# A nanobody at the helix and strand edge of a SnoaL-like protein

The surface covered by this nanobody lay where an N-terminal helix, a short helical turn and an exposed β-strand meet on a SnoaL-like domain-containing protein from Actinomycetes. All structures and binding outcomes described here came from computation, not measurement.

Target sequence: MTIKQLTLHAFQEFANGNLEPLRPLLHENFVEHNPNNPSGRDAFIESIAQAPVAAAELTLHRVIADDTHVVVHYLMTTPGTTQSVVDIWRFENHQIVEHWDVVQQL

Starting nanobody: QVQLVESGGGLVQAGGSLRLSCAASRSDLDLVIMGWYRQAPGKQRELVADISSGGSTNYADSVKGRFTIARDNAKNTAYLQMNSLKPEDTAVYYCNAALSETGRLHLWGQGTQVTVSS

Computed backbone of the complex, before any changes:
């Protein structure tokens, strides 16, 4: 599977409430660049399981990838709030080693 | 790019037929449910028909017996056959794909105009 396919599969399973595909996909020493999220595989998974994105309505806009990065652009809708979100995932050896995000409040 | 590509809309006389198509271009995604919604001027977007990957269908009451939804899983394509069209069927028709069993992850098409003249 390509890194784009791996990311999309994990996103679809996350939308099903299943985080298990994400666990082997994240490198143990995964680095988060958003200061509101923890670095480290297990800490990151626990954090996103409790975040609004875990229950929000999600509208996929686009997925863009090169050999090392996957970018996912979507809308996240919760009661009273809609955000445009871009997640940027960097891969090494088919594992996610870094993450950035950009969020626009709509 | 991940897109739903819609075709088949247009202008038709009442009593006529149209067939809409919706295909996922370069889909790396599991399309759990595919379907159409429609929105007429001044009205809310409403479900017209959908179909699961297993073939289970659901139709709005206003189109039952006139519209038929089908899907080709190998091509990631859904088809809406619209027969016995009425002026009330005039709307923009939007393809939608649910990308999760929970239904909370979606992909939307750009919409295609269907106009039924009397």
């Amino acid at each position: 599977m390509t890194i784009k396919q791996l990311t999309l599969h994990a996103f679809q399973e996350f939308a099903n409430g299943n985080l298990e595909p994400l666990r082997p996909l994240l490198h143990e020493n995964f680095v988060e660049h958003n200061p509101n999220n923890p670095s480290g595989r297990d800490a990151f998974i626990e954090s996103i399981a409790q975040a609004p994105v875990a229950a929000a309505e999600l509208t996929l806009h686009r997925v863009i990838a090169d050999d090392t990065h996957v970018v996912v652009h979507y809308l996240m809708t919760t009661p009273g709030t809609t955000q445009s979100v871009v997640d940027i995932w960097r891969f090494e050896n088919h594992q996610i080693v870094e993450h950035w995000d950009v969020v626009q409040q709509l | 790019q991940v897109q739903l590509v819609e075709s088949g809309g247009g202008l038709v006389q009442a009593g006529g037929s149209l067939r809409l198509s919706c295909a996922a271009s370069r889909s790396d995604l599991d399309l759990v449910i595919m379907g159409w919604y429609r929105q007429a001027p001044g009205k809310q977007r409403e479900l017209v028909a959908d179909i699961s990957s297993g073939g289970s269908t659901n139709y709005a009451d206003s189109v039952k017996g006139r519209f038929t939804i089908a899907r080709d899983n190998a091509k990631n394509t859904a088809y809406l056959q619209m027969n016995s069209l009425k002026p009330e069927d005039t709307a923009v028709y939007y393809c939608n794909a649910a990308l999760s069993e929970t239904g909370r992850l979606h992909l939307w098409g750009q919409g295609t105009q269907v106009t039924v003249s009397s």

Residues are numbered sequentially along each chain, not by an antibody scheme. The target's helix presented Leu8, Phe11, Gln12, Ala15 and Asn16, and its strand ran through Glu57, Leu58, Thr59 and Leu60. The binder's CDR3 (contact residues 99–107) bridged the two, while CDR1 met the helix. Each candidate was built from the current lead, the best design up to that point.

## 1. S27V/L105F

Binder Ser27 had no steady contact, while Leu105 lay against target Phe11, Gln12, Ala15 and Leu58. The predicted outcome for engagement of the target was an improvement, and the candidate became the lead.

Val27 also stayed clear of the target. Phe105 kept the leucine's partners and reached target Leu60, while binder His106 gained a hydrogen bond to target Thr59. The larger ring may have filled this mostly nonpolar patch better, though neither replacement was tested alone.

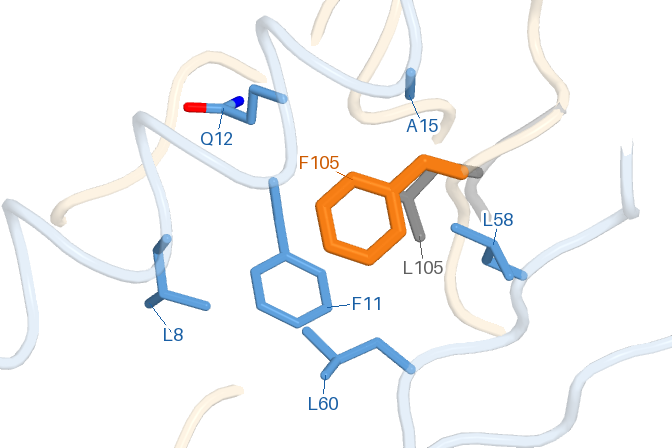
L105F beside target Phe11, Gln12, Ala15, Leu58 and Leu60, with the old side chain gray, the new one orange and the target blue. Dashes in these pictures mark polar contacts in a single prediction; the text follows the consensus of the predictions, so the two can differ.

## 2. F105I/H106K

Binder Phe105 spanned helix and strand. His106 touched target Glu57, hydrogen-bonded to Thr59 and paired its backbone with Leu58 and Leu60. The computed verdict was strongly detrimental.

Ile105 lost target Gln12 and Leu60. Lys106 kept the backbone pairing and formed a salt bridge with Glu57, but let go of Thr59. The new charge pair apparently could not make up for these losses.

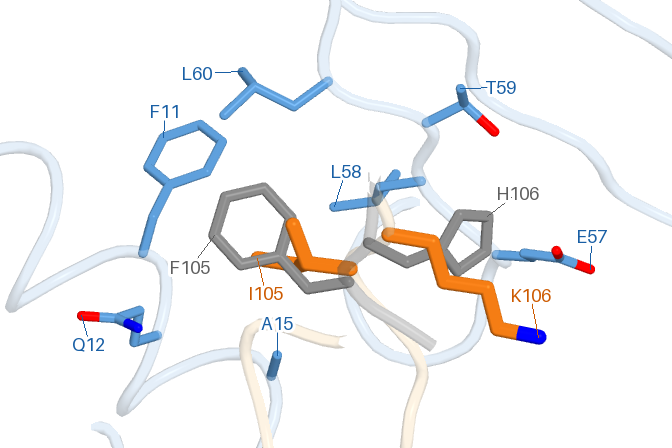
F105I/H106K among target Phe11, Gln12, Ala15 and Glu57 to Leu60.

## 3. D28E/R104L

Binder Asp28 grazed target Gln5. Arg104 hydrogen-bonded to the target backbone at Phe14, Ala15, Val53, Ala54 and Ala56, and paired its own backbone with Leu58. The binder bearing D28E/R104L was predicted to fall far short of the current lead.

No reliable binding arrangement emerged. A guanidinium group can serve several backbone carbonyls at once, whereas leucine's side chain donates no hydrogen bonds, making R104L the likelier cause.

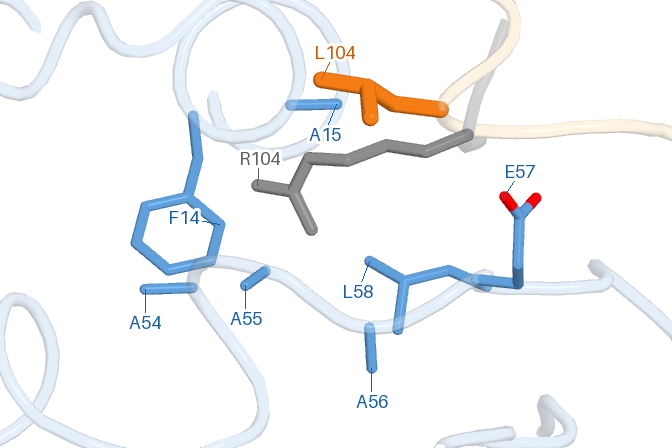
R104L, overlaid on the earlier design's pose, near target Phe14, Ala15 and Ala54 to Leu58.

## 4. D30G/T102A/R104T

Binder Asp30 made a backbone hydrogen bond with target Gln12, Thr102 bonded to the backbone of target Ala15, and Arg104 held its polar network. After these replacements, the binder was expected to show a large loss in affinity.

Its position on the target was uncertain. Threonine at 104 was probably too short to replace arginine, but the missing hydroxyl at 102 and the flexibility of Gly30 could also have contributed.

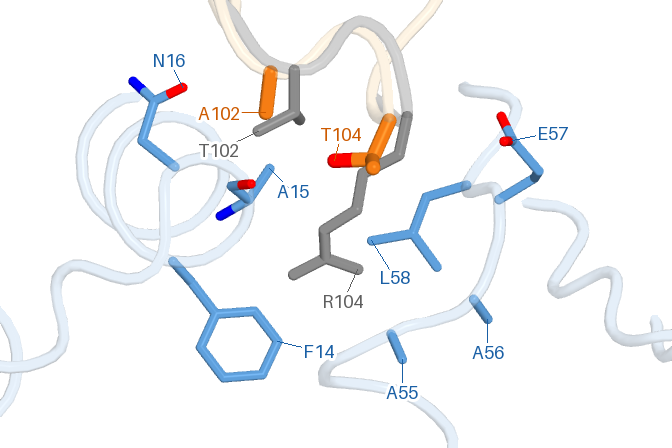
R104T and T102A, overlaid on the earlier design's pose, near target Phe14 to Asn16 and Ala55 to Leu58.

## 5. F105L/H106K

Binder Phe105 still covered the patch between target Phe11 and Leu60, with His106 bonded to target Thr59. In the modelled complex, this variant bound less favorably than the current lead.

Leu105 touched only target Phe11 and Leu58, and Lys106 met Glu57 without a salt bridge. The loss was milder than in candidate 2, which differed only by isoleucine at 105. Leucine thus suited this setting better, perhaps because it branches farther from the backbone.

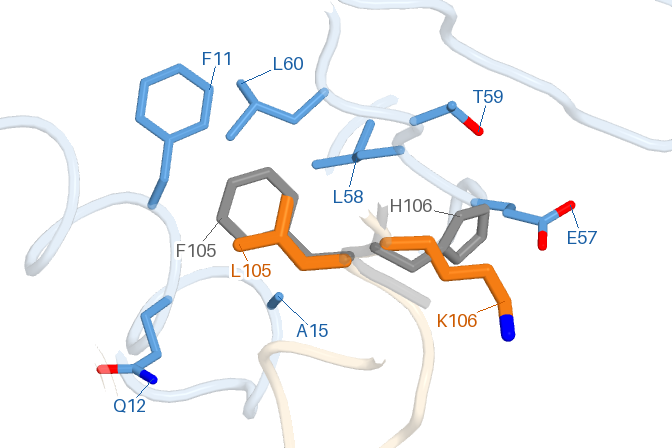
F105L/H106K beside target Phe11, Gln12, Ala15 and Glu57 to Leu60.

## 6. D28I/F105L/H106R

Binder Asp28 only brushed target Gln5, Phe105 reached target Leu60, and His106 lay over target Glu57 and Thr59. Judged against the current lead, the variant's predicted hold was firmer, and it took over as lead.

Ile28 settled against target Leu8, and binder Val27 now met target Lys4 and Gln5. Leu105 touched target Phe11, Gln12, Ala15 and Leu58, while Arg106 kept only the backbone pairing. Better nonpolar cover of the helix was a plausible reason, though arginine's share could not be separated.

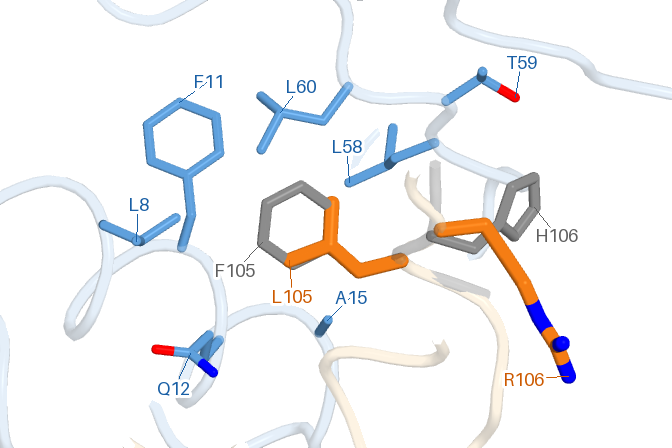
F105L/H106R with target Leu8, Phe11, Gln12, Ala15 and Leu58 to Leu60.

## 7. I28V/R104I/R106N

Binder Ile28 rested on target Leu8, Arg104 bonded to the backbone near the helix ends, and Arg106 paired with the target strand. The predicted outcome was a severe loss of engagement.

The complex could not be placed with confidence. Isoleucine could not reproduce the hydrogen bonds of Arg104, a likely explanation, although the other replacements may have added to the damage.

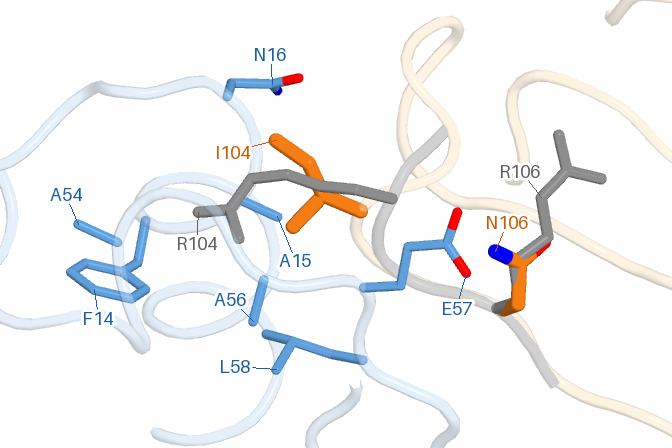
R104I/R106N, overlaid on the earlier design's pose, near target Phe14 to Asn16, Glu57 and Leu58.

## 8. V32P/S53E/G103R

Binder Val32, Ser53 (in CDR2) and Gly103 all lacked steady contact with the target. The computed verdict was beneficial, and all three replacements were carried forward in a new lead.

Pro32 and Glu53 remained off the interface, and Arg103 only skimmed target Glu57. Binder Leu29 gained target Met1, while binder Asp30 came near the like-charged target Glu13. These contacts did not explain the gain well; loop stiffening or charge attraction may have helped.

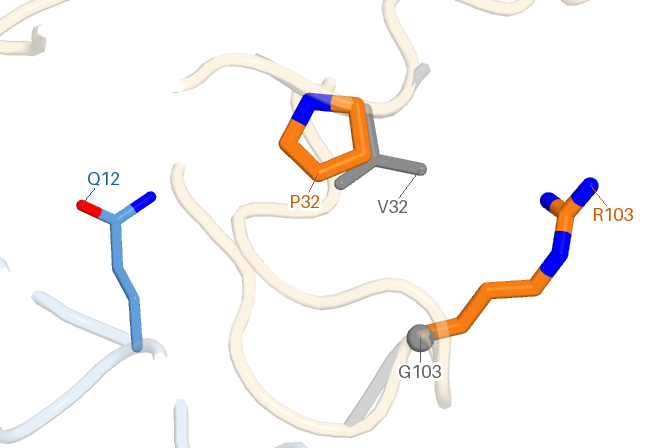
G103R and V32P, shown with target Gln12.

## 9. L99N/R106M

Binder Leu99 leaned on target Gln12 and shared a backbone hydrogen bond with it, while Arg106 paired with target Leu58 and Leu60. The binder bearing L99N/R106M underperformed the current lead by a wide predicted margin.

Asn99 left Gln12 for a hydrogen bond with target Asn16. Met106 preserved the pairing, but binder Val27 lost target Lys4 and Gln5. A shifted fit along the helix, or the lost positive charge, may have been responsible.

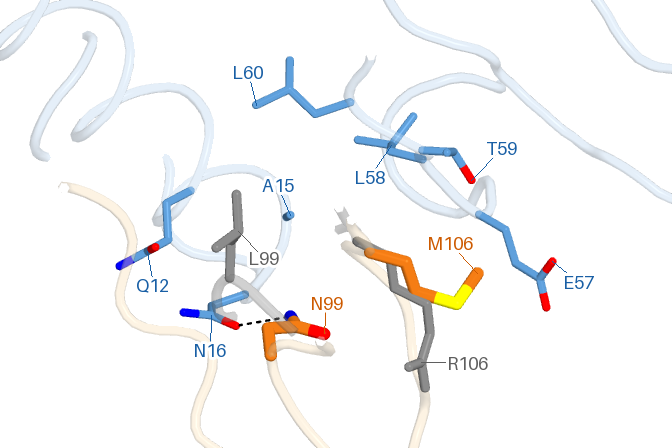
R106M and L99N with target Gln12, Ala15, Asn16 and Glu57 to Leu60.

## 10. L99V/L105Y

Binder Leu99 and Leu105 both touched target Gln12, and Leu105 also met Phe11, Ala15 and Leu58. After L99V/L105Y, the expected affinity fell sharply.

No dependable pose was found. Phenylalanine had been accommodated at 105, so ring size alone was an unlikely cause. Tyrosine's hydroxyl may have lacked a partner, or the shorter Val99 may have disturbed the loop.

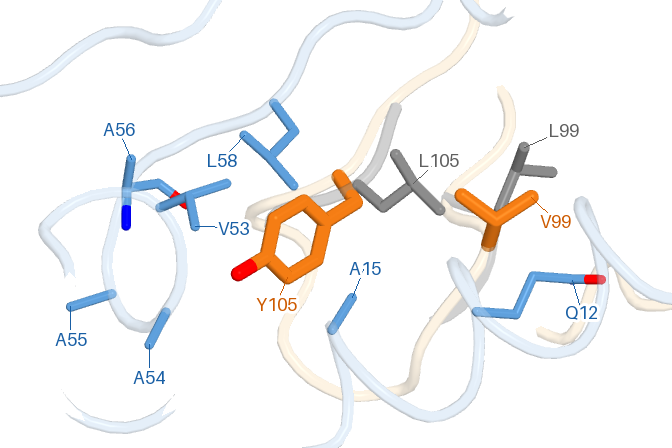
L105Y and L99V, overlaid on the earlier design's pose, near target Gln12, Ala15, Val53 to Ala56 and Leu58.

## 11. L29S/L105E

Binder Leu29 contacted target Met1 and Gln5, and Leu105 occupied the patch beside target Phe11. In the modelled complex, the variant bound far less favorably than the current lead.

Its placement was unresolved. Burying a carboxylate among nonpolar groups is costly, which probably counted against Glu105, and Ser29 removed further hydrophobic surface.

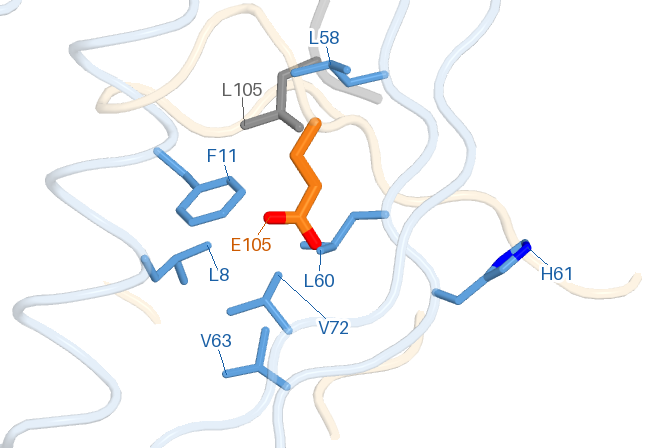
L105E, overlaid on the earlier design's pose, with target Leu8, Phe11, Leu58, Leu60 and Val63.

## 12. S100R/E101K/R104W

Binder Ser100 touched target Ala15, Glu101 made a backbone hydrogen bond with target Asn16, and Arg104 retained its network. Against the current lead, this variant's predicted hold was much looser.

No convincing complex formed in the model. The rigid indole of tryptophan was probably a poor substitute for guanidinium, and the new positive charges may also have unsettled CDR3.

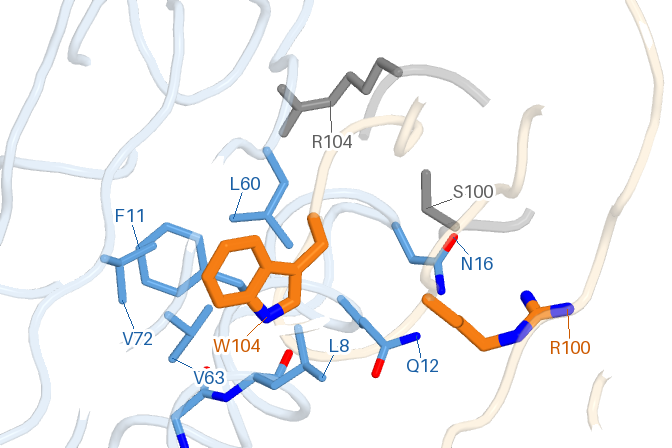
R104W and S100R, overlaid on the earlier design's pose, with target Leu8, Phe11, Gln12, Asn16 and Leu60.

## 13. V27Y/D30Y/L105S

Binder Val27 met target Lys4 and Gln5, Asp30 bonded to target Gln12 near Glu13, and Leu105 bridged helix and strand. The outcome for engagement was a large predicted loss.

The binding geometry was left in doubt. Serine probably left the nonpolar patch unfilled, though crowding by the CDR1 tyrosines could not be excluded.

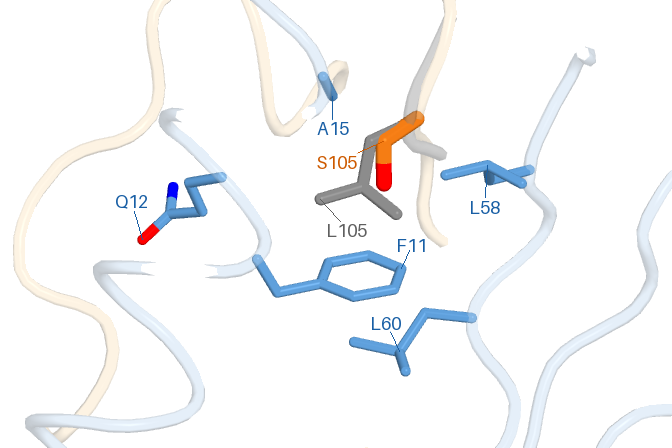
L105S with target Phe11, Gln12, Ala15, Leu58 and Leu60.

## 14. V27S/I28D/R106Q

Binder Val27 and Ile28 covered target Lys4, Gln5 and Leu8, and Arg106 ran along the target strand. The computed verdict was detrimental.

Ser27 lost contact, Asp28 hydrogen-bonded to target Gln5, and Gln106 maintained the backbone pairing. Binder Leu29 moved from target Met1 to Leu8. Reduced nonpolar cover and a more negative binder were both plausible causes.

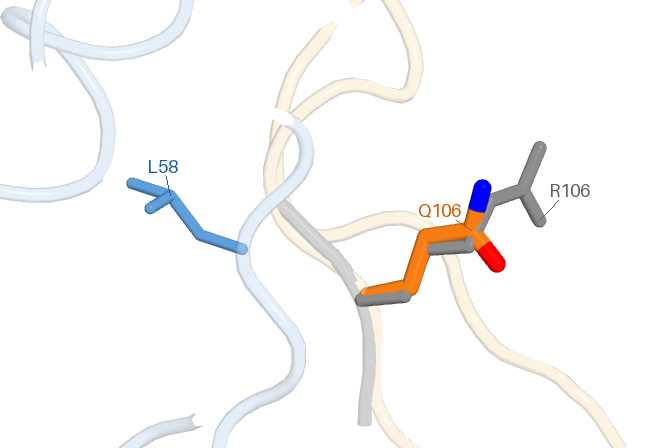
R106Q beside target Leu58.

## 15. V27F/S100L/E101D

Binder Val27 lay on target Lys4 and Gln5, Ser100 on target Ala15, and Glu101 bonded to target Asn16. The binder bearing these replacements was predicted to perform far below the current lead.

Phe27 added target Leu8 and Val63, and Leu100 added Asn16. However, Asp101 disengaged, and binder Thr102 lost its hydrogen bond to target Ala15. The extra packing seemingly did not repay the disruption at the helix end.

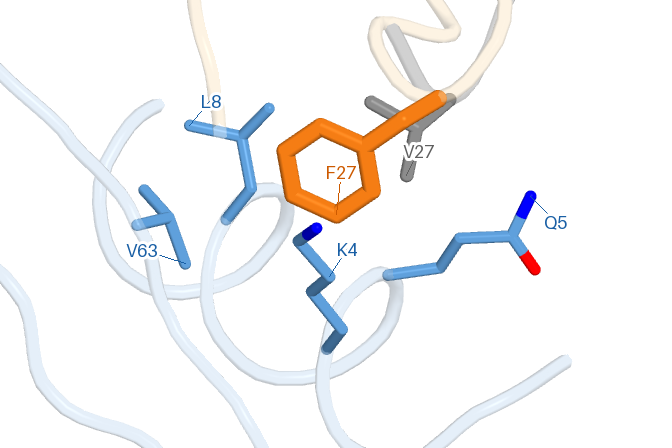
V27F with target Lys4, Gln5, Leu8 and Val63.

## 16. I28D/R106Q

Binder Ile28 sat against target Leu8, and Arg106 paired with target Leu58 and Leu60. After I28D/R106Q, the binder showed a steep drop in computed affinity.

Gln106 stayed paired, but Asp28 scarcely reached target Gln5, and binder Val27 and Val2 lost their contacts. Candidate 14, identical except for Ser27, had suffered less. Valine at 27 was therefore no advantage in this background, perhaps because its packing relied on Ile28.

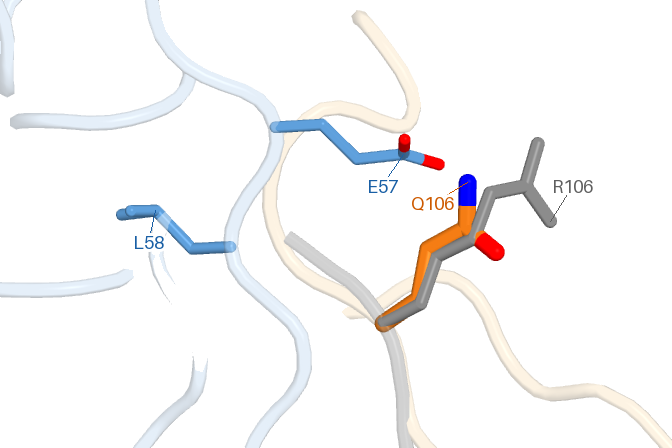
R106Q beside target Glu57 and Leu58.

## 17. R106W/L107F

Binder Arg106 paired with the target strand, and Leu107 touched target Leu60. In the modelled complex, the variant bound much less favorably than the current lead.

Trp106 kept the pairing, and Phe107 extended to target His61. The contacts offered no clear explanation, although removing a positive charge near target Glu57 may have mattered.

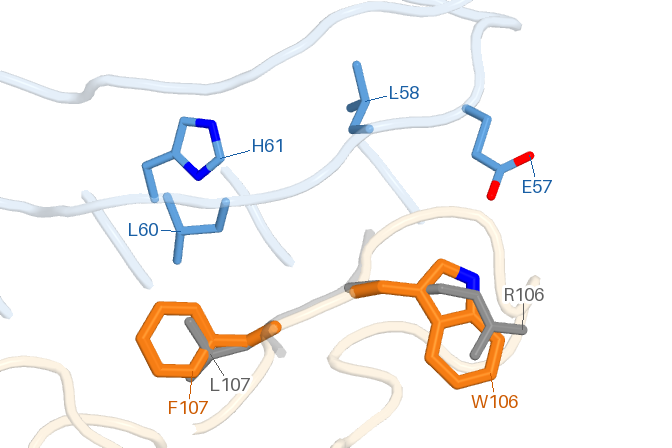
R106W/L107F along target Glu57, Leu58, Leu60 and His61.

## 18. L29Y/P32K

Binder Leu29 rested on target Met1 and Gln5, while Pro32 made no steady contact. Judged against the current lead, the variant's predicted hold was far looser.

Neither Tyr29 nor Lys32 engaged the target steadily. Losing leucine's packing together with proline's restraint may have loosened CDR1.

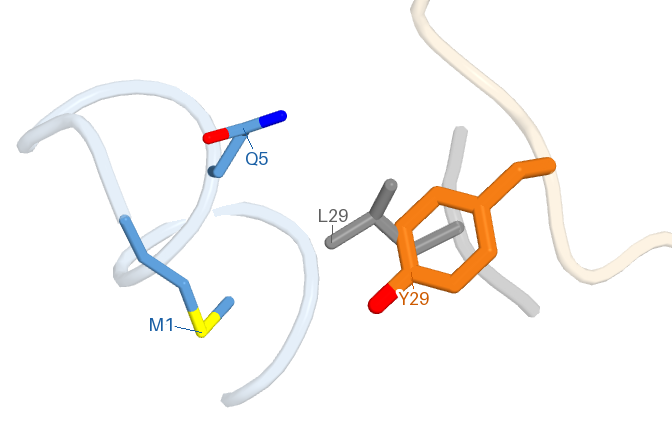
L29Y with target Met1 and Gln5.

## What the target wants from a binder

Candidate 8 was the best design overall, with a confidently modelled interface and far better predicted binding than the start. It carried S27V/D28I/V32P/S53E/G103R/H106R, with position 105 returned to leucine.

Final nanobody: QVQLVESGGGLVQAGGSLRLSCAASRVILDLPIMGWYRQAPGKQRELVADISEGGSTNYADSVKGRFTIARDNAKNTAYLQMNSLKPEDTAVYYCNAALSETRRLRLWGQGTQVTVSS

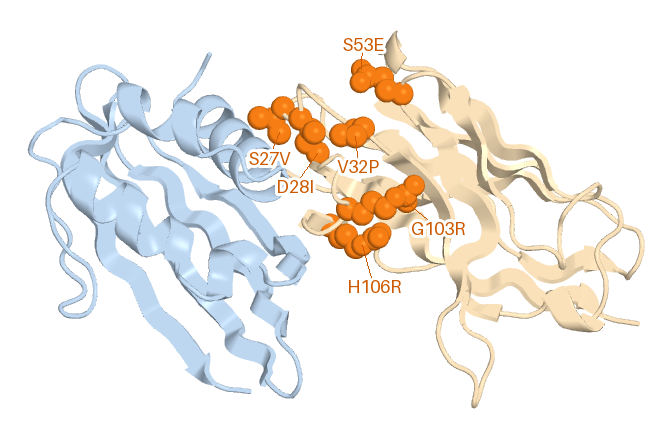
The final complex, with the target pale blue, the binder pale orange and side chains differing from the start as orange spheres.

The predictions favored a CDR3 with arginine at 104, bonding to the target backbone around Ala15 and Ala54, and leucine or phenylalanine at 105, covering target Phe11 and Leu58. Every candidate that replaced Arg104, or put serine, glutamate or tyrosine at 105, lost a credible pose, although each carried other changes too.

Position 106 paired with the target strand through its backbone with many different side chains, yet only histidine and arginine appeared in leads. Along the target helix, the predictions favored aliphatic residues at binder positions 28 and 29, Leu99 against target Gln12, and intact hydrogen bonds from binder Glu101 and Thr102 to target Asn16 and Ala15.

The changes to avoid, on this evidence, were those that disturbed these hydrogen bonds or made the nonpolar contacts polar. Added bulk at 27, 100 or 107 brought more contacts, but the candidates carrying it were predicted to bind less well.